Client: The target is a NUDIX hydrolase from a Flavobacteriales bacterium: MSQKYKVYINNQLKVVGENWKFFKSKYLLVKAAGGIVYNANNELLMIYRNNKWDLPKGKIEKGETPKQCALREVEEETGVKKLKILDNVCEKTYHTYKENGKDILKKTYWYRMYTDWNGHLTPQSNEGINIACWVNKSNQKEKIANSFNNIKDLFVNETV

The starting binder is this nanobody: QVQLQESGGGLVQAGGSLRLSCTTSTFLLGVYHMSWFRQAPGEEREFVGAISVPDGKTDYADSVEGRFTISRDNAKNTFYLQMNSLKTEDTAVYYCARIVYRKGPRDPSNGEAVWGQGTQVTVSS

A model of the two together, with the target as the first chain:
């Protein structure tokens, strides 16, 4: 029937339905892509940035598909290698922020990924990323609880 | 905890086909094997086949290779076991299981596997 869109404004949920096109028109749209990445031990790749746990993501560049962006940004932000996308289905999240007086709506495409690479992670410090690490299964719930609500939504009704 | 539910079992004549489904109660994240096992009355449970996440690699027991095919729905809540050229010795209760990736697709040991309830397949002559 009608689509509903979850949008996080100041980390608070707003659900937008039939007025979606009008809602979007109030913002400058920015597209990003990122990864929900597991290794062979089902550890989740997370970053620490802005006093929150987060998943690696970044802005889509001109000429780049969302998948290409997700692979590139995950590698750039964490130093991880040999990423594989697990399937073509992605999750999408929306959140807003203000930058230089402009109201931004960021649409993020999230791809599920895997790597069997076991090398040393290198957080991209010039992007403000303080930590990049593999979070074991027992600690994932706690770190996801200490993330933005749009990240928490990626794990609702899902099990590792 | 995720719950698995098999469906599609029944009575079929030898030479026929059935497709079993394994549906998960939640979307499964991470890496794992989705394996099928079967158990005939009075026998030990035996491996049938599996599909692995992340790479989609399949593994089949010798007794079913060439006849059975395992696949996955791209929406990811459903896995299938297509059984062709069925024989009376295929009669069993069929179980799907989610297996920890490190253990390999044939090894449900130490209670780390999550099992479905099973579905009966009966192949008549």
């Amino acid at each position: 029937m009608s689509q509903k869109y979850k949008v996080y404004i100041n980390n608070q949920l707003k659900v937008v339905g039939e007025n979606w096109k009008f809602f979007k028109s109030k913002y400058l749209l920015v597209k990003a892509a990122g990864g929900i990445v597991y290794n062979a031990n089902n550890e989740l790749l997370m970053i620490y940035r802005n006093n929150k746990w987060d998943l690696p993501k970044g802005k889509i560049e001109k000429g780049e598909t969302p998948k290409q962006c997700a692979l590139r940004e995950v590698e750039e932000e964490t130093g991880v290698k040999k990423l594989k996308i697990l399937d073509n289905v992605c999750e999408k999240t929306y959140h807003t922020y203000k930058e230089n007086g402009k109201d931004i709506l960021k649409k993020t495409y999230w791809y599920r990924m895997y790597t069997d690479w076991n090398g040393h992670l290198t957080p991209q410090s010039n992007e403000g990323i303080n930590i990049a690490c593999w979070v074991n299964k027992s600690n994932q719930k706690e770190k996801i609880a200490n993330s933005f609500n749009n990240i928490k939504d990626l794990f609702v009704n899902e099990t590792v | 905890q995720v719950q698995l539910q098999e469906s599609g079992g029944g009575l079929v004549q030898a030479g026929g086909s059935l497709r079993l489904s394994c549906t998960t109660s939640t979307f499964l994240l991470g890496v794992y094997h989705m394996s099928w096992f079967r158990q005939a009355p009075g026998e030990e449970r035996e491996f049938v086949g599996a599909i692995s996440v992340p790479d989609g690699k399949t593994d089949y027991a010798d007794s079913v290779e060439g006849r059975f095919t395992i696949s996955r729905d791209n929406a990811k809540n459903t896995f299938y076991l297509q059984m062709n050229s069925l024989k009376t010795e295929d009669t069993a209760v069929y179980y799907c299981a989610r297996i920890v990736y490190r253990k390999g697709p044939r090894d449900p040991s130490n209670g780390e596997a999550v099992w479905g309830q099973g579905t009966q397949v009966t192949v008549s002559s």

How does it sit?

Consultant: All structures and outcomes here are computed, and none has been checked by experiment. Numbering runs sequentially along each chain, with no antibody scheme.

In CDR1, Thr26 lies against target Asn157, Phe27 against target Arg112 and Glu158, and Leu29 against target Tyr38, Phe155, Glu158 and Val160. All three hydrogen-bond to target Thr159, while Val31 meets target Ala40 and Tyr114. In CDR2, Val53 and Pro54 rest on target Leu86. In CDR3, Tyr101 and Arg102 reach target Ala40 and Asn41, respectively.

Client: What does the first step, V31I, do?

Consultant: Besides touching target Ala40 and Tyr114, Val31 makes a backbone hydrogen bond to target Asn42. The swap is predicted to be strongly deleterious. No reliable pose emerges, perhaps because there is little room for an extra carbon.

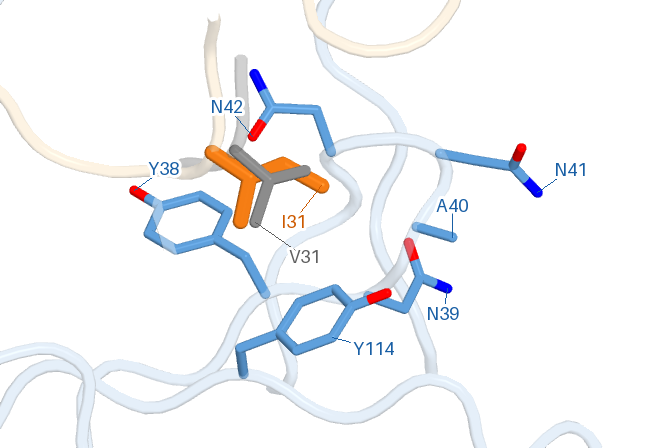
V31I near target Ala40, Asn42 and Tyr114, with the old side chain gray, the new one orange and target residues blue. In every panel, a dashed line is a polar contact in that particular model; the discussion ignores those that don't recur across predictions.

Client: And L29I?

Consultant: Leu29 nestles against target Tyr38, Phe155, Glu158 and Val160. Isoleucine underperforms badly in silico, leaving the binder's placement uncertain. The two are the same size, so branching closer to the backbone probably spoils the fit.

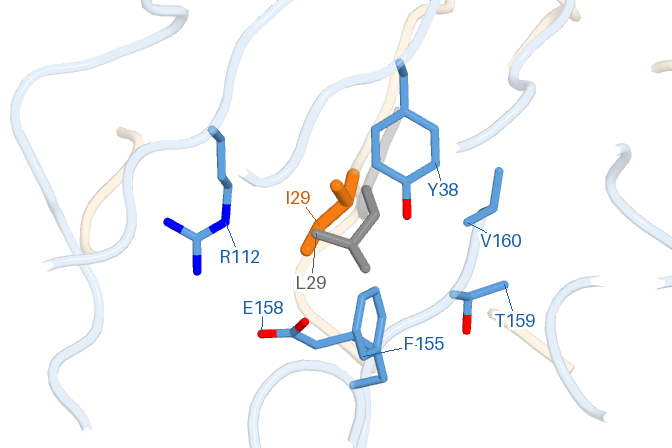
L29I laid onto the earlier pose, near target Tyr38, Phe155 and Glu158.

Client: What about R102K?

Consultant: Arg102 hydrogen-bonds to target Asn41. Lysine is predicted to be beneficial, and this becomes the running best. The bond and positive charge remain, while binder Pro54 leaves target Leu86. A slimmer tip may suit this target loop, though the contacts show no clear cause.

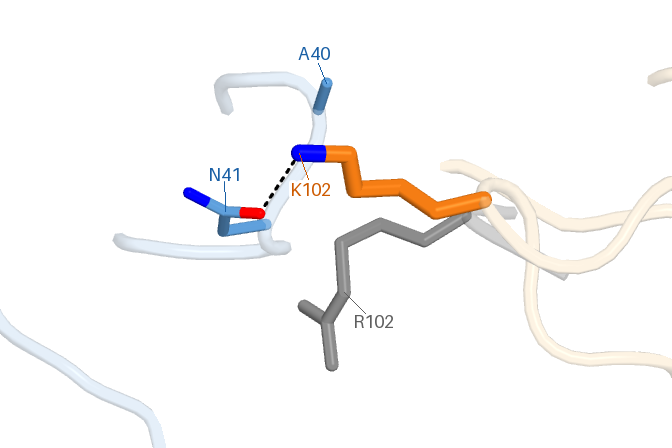
R102K beside target Ala40 and Asn41.

Client: How does Y101A fare?

Consultant: Tyr101 leans on target Ala40. Alanine falls far below the running best in silico and yields no dependable pose. A methyl group presumably cannot cover the surface that the ring does.

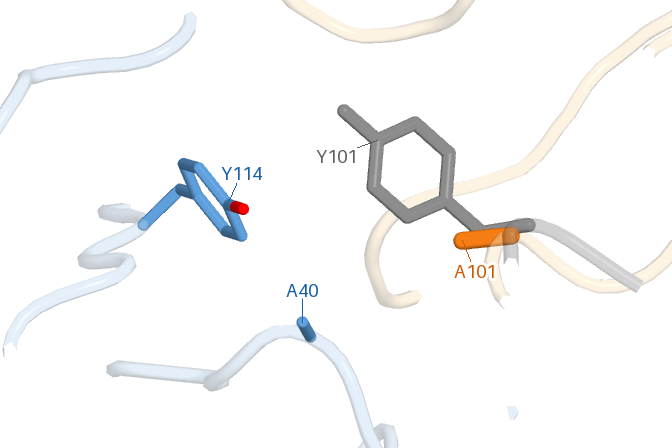
Y101A laid onto the earlier pose, near target Ala40 and Tyr114.

Client: What happens with L28V?

Consultant: Leu28 only grazes target Thr159. The swap is predicted to be highly deleterious, with no trustworthy pose. So faint a contact doesn't explain that; leucine may help shape CDR1.

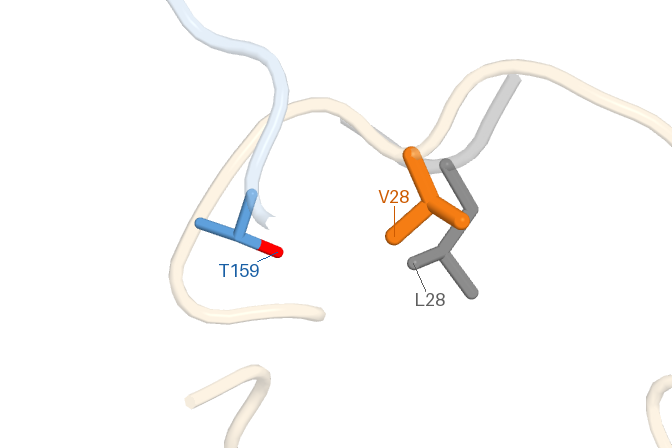
L28V beside target Thr159.

Client: And V100P together with G111P?

Consultant: Neither Val100 nor Gly111, both in CDR3, touches the target steadily. The pair outperforms the running best in silico and is carried forward. Pro100 brushes target Asn42, and Pro111 makes no lasting contact. Proline restricts the backbone and may steady the loop, but neither swap can be credited alone.

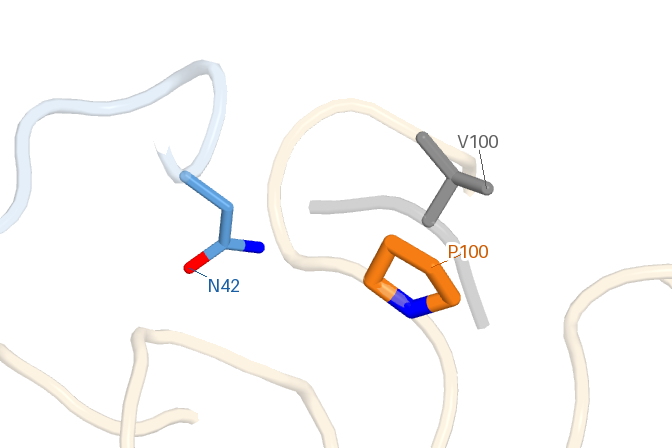
V100P beside target Asn42.

Client: What does R98W do?

Consultant: Arg98, in CDR3, lightly touches target Thr159 and Val160. Tryptophan underperforms in silico and is dropped. It settles against target Val160, as does binder Val2, and binder Pro54 regains target Leu86. The added packing may not repay the loss of a flexible, charged side chain.

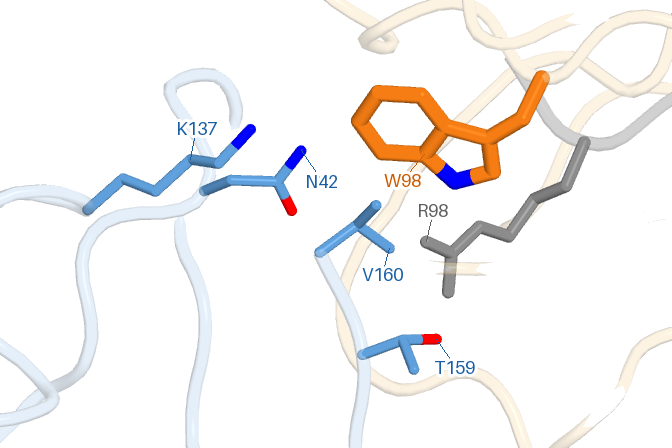
R98W with target Lys137, Thr159 and Val160.

Client: How about G104N?

Consultant: Gly104, also in CDR3, has no stable contact with the target. Asparagine is predicted to be beneficial and joins the running best. It makes no steady contact either, but framework Arg72 gains a salt bridge to target Asp87 and a hydrogen bond to the backbone of target Leu86. Binder Phe27 also reaches that aspartate, while Lys102 loses its bond to target Asn41. The effect looks indirect, perhaps through a change in loop shape that shifts the binder.

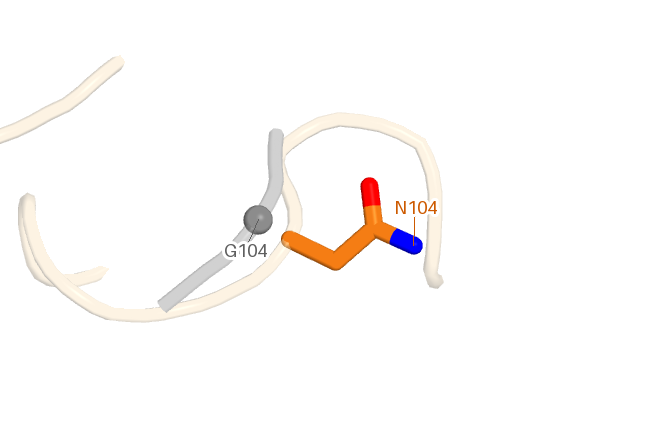
G104N, with no target residue near enough to draw.

Client: What comes of V31Y?

Consultant: Val31 still sits against target Ala40 and Tyr114, with its backbone bond to target Asn42. Tyrosine underperforms by a wide margin in silico, and no convincing pose remains. As with isoleucine, crowding is the likely cause.

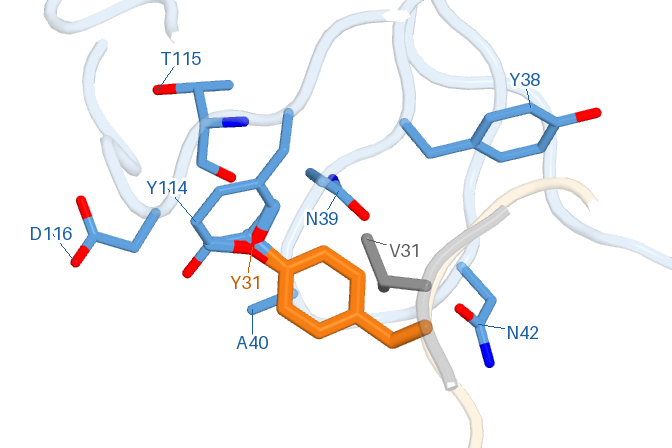
V31Y among target Ala40, Asn42 and Tyr114.

Client: And L29Y?

Consultant: Leu29 now touches target Ile36, Tyr38, Arg112, Phe155 and Glu158. This step is predicted to be strongly deleterious. Tyrosine keeps those neighbours and adds target Leu154, hydrogen-bonding to its backbone. Binder Lys102 regains its bond to target Asn41, but Arg72 loses its bond to target Leu86. Taken with isoleucine, this suggests the largely hydrophobic patch prefers leucine's particular shape.

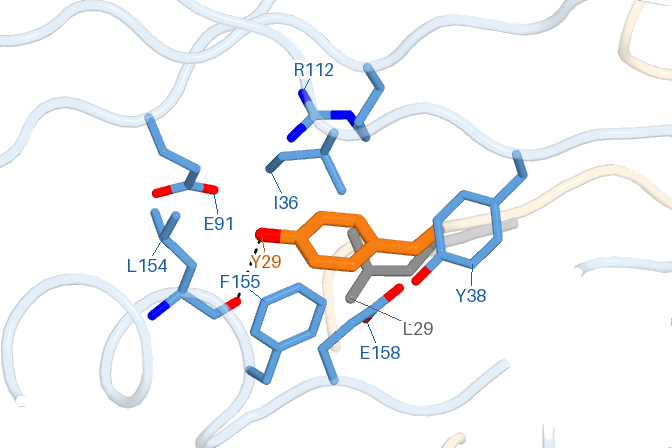
L29Y among target Ile36, Tyr38, Leu154 and Phe155.

Client: What about V31I combined with K102R?

Consultant: Val31 contacts target Ala40, Asn42 and Tyr114, and Lys102 rests on target Ala40 and Asn41. In silico, the pair greatly underperforms the running best. Ile31 keeps valine's contacts and also presses on target Asn42. Arg102 touches only target Asn41, and binder Tyr101 loses target Ala40. Both residues fare worse in the earlier single comparisons, so both may contribute.

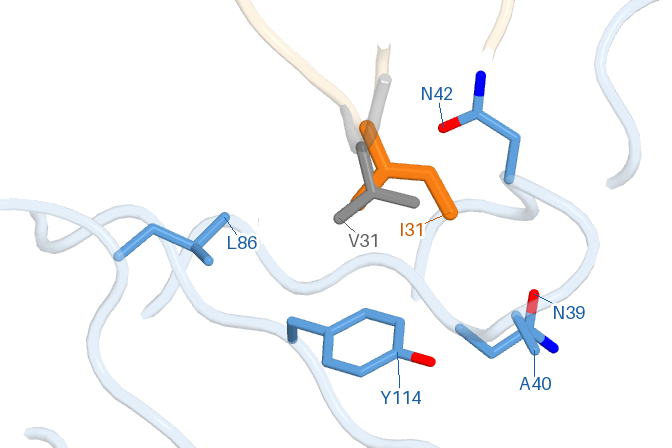
V31I near target Ala40, Asn42, Leu86 and Tyr114.

Client: How does D55Q do?

Consultant: Asp55, in CDR2, just skims target Lys84. Glutamine is predicted to be very deleterious. It has no steady contact, binder Phe27 loses target Asp87, and binder Val53 and Arg72 let go of target Leu86, although Pro54 picks it up. Aspartate's charge or short length may help position CDR2.

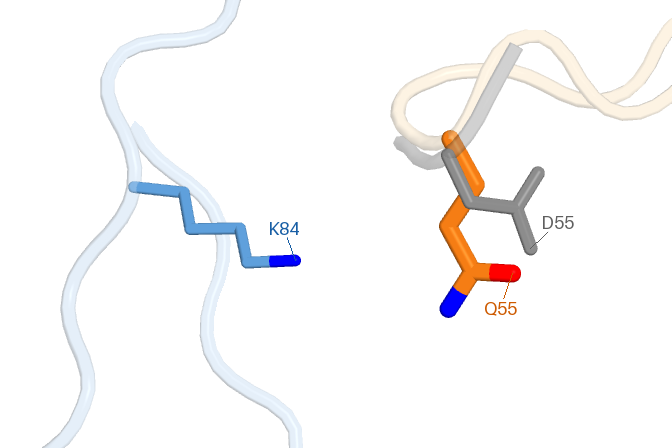
D55Q beside target Lys84.

Client: And F27T with Y101N?

Consultant: Phe27 lies across target Asp87, Val89 and Arg112, and Tyr101 covers target Ala40. The double swap underperforms severely in silico and cannot be placed with confidence. Removing two rings probably costs packing, but the share due to F27T is unknown.

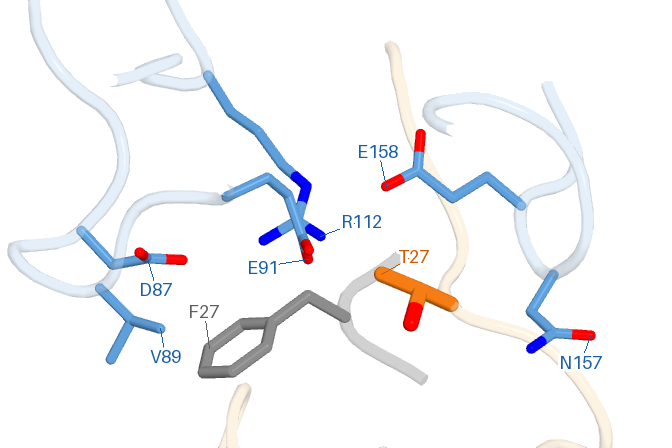
F27T near target Asp87, Val89 and Arg112.

Client: What does D55E do?

Consultant: Asp55 has only its glancing contact with target Lys84. Glutamate is predicted to be strongly deleterious, giving no reliable pose. Charge alone is therefore not enough. Glutamate and glutamine are both a carbon longer than aspartate, so length may be what matters.

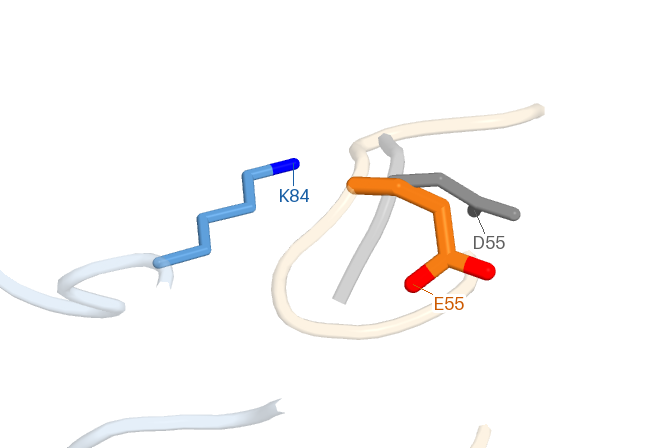
D55E laid onto the earlier pose, beside target Lys84.

Client: How about Y101V?

Consultant: Tyr101 still rests on target Ala40. Valine underperforms heavily in silico, and the pose is unresolved. As with alanine, a small hydrophobic side chain seems unable to replace the ring.

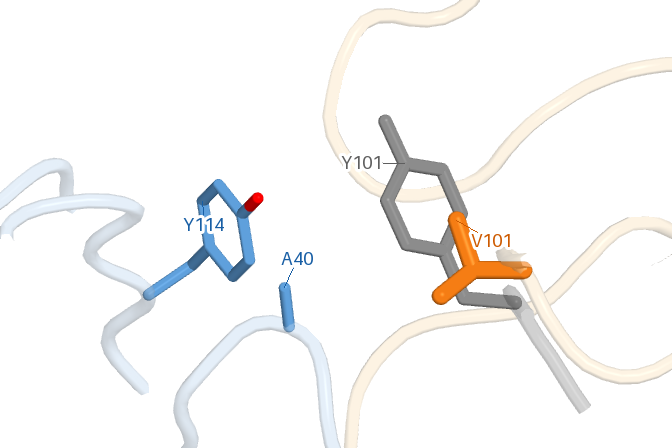
Y101V near target Ala40 and Tyr114.

Client: And G30S?

Consultant: Gly30, in CDR1, makes faint contact with target Tyr38, Asn42 and Leu86. Serine is predicted to be highly deleterious. It forms backbone hydrogen bonds to target Arg112 and Glu158, and binder Leu28 gains one to that arginine. However, binder Phe27, Val31 and Val53 lose target Val89, Ala40 and Leu86, respectively, and binder Arg72 nears the like-charged target Arg112. Glycine may permit a loop shape that keeps the neighbouring side chains seated.

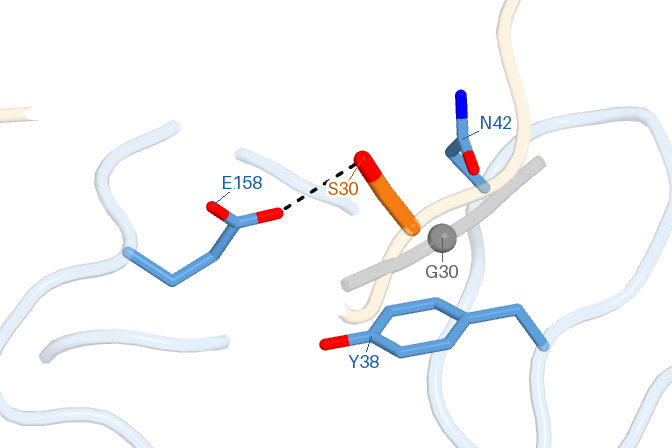
G30S with target Tyr38, Asn42 and Glu158.

Client: Which design is best overall?

Consultant: The one carrying V100P, R102K, G104N and G111P, which far outperforms the start in silico and has a confidently predicted interface: QVQLQESGGGLVQAGGSLRLSCTTSTFLLGVYHMSWFRQAPGEEREFVGAISVPDGKTDYADSVEGRFTISRDNAKNTFYLQMNSLKTEDTAVYYCARIPYKKNPRDPSNPEAVWGQGTQVTVSS

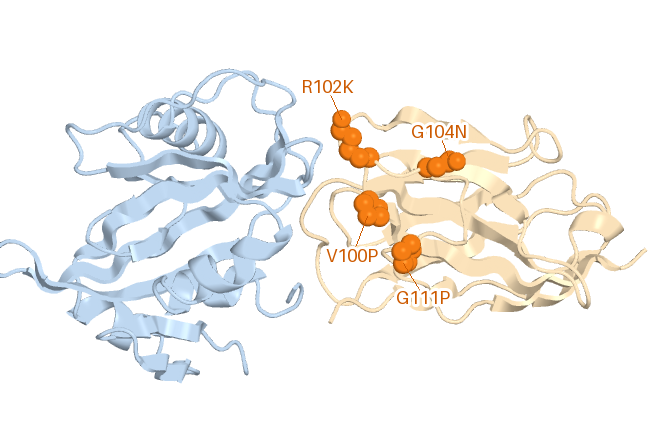
The whole final complex, with the target pale blue, the binder pale orange and side chains that differ from the start as orange spheres.

Client: So what does this target want from a binder?

Consultant: The predictions favor a closely fitted, hydrophobic CDR1: leucine at 29 against target Ile36, Tyr38 and Phe155, valine at 31 against target Ala40 and Tyr114, and Leu28 and Gly30 kept alongside. Phe27 covers target Val89 and Arg112, though it is never swapped alone.

Around that core, they favor tyrosine at 101 and lysine at 102 on the target's Ala40 loop, and a short aspartate at 55. In the modelled complex, binder Val53 meets target Leu86, while binder Arg72 and Arg98 form salt bridges with target Asp87 and Glu158, respectively. CDR3 positions with little direct contact offer room for change, with the proline pair and Asn104 preferred.

They argue against enlarging binder positions 30, 31 or 55, reshaping the leucines at 28 and 29, shrinking Tyr101, or putting tryptophan at 98. Even swaps that look conservative or add contacts can be predicted to weaken this interface.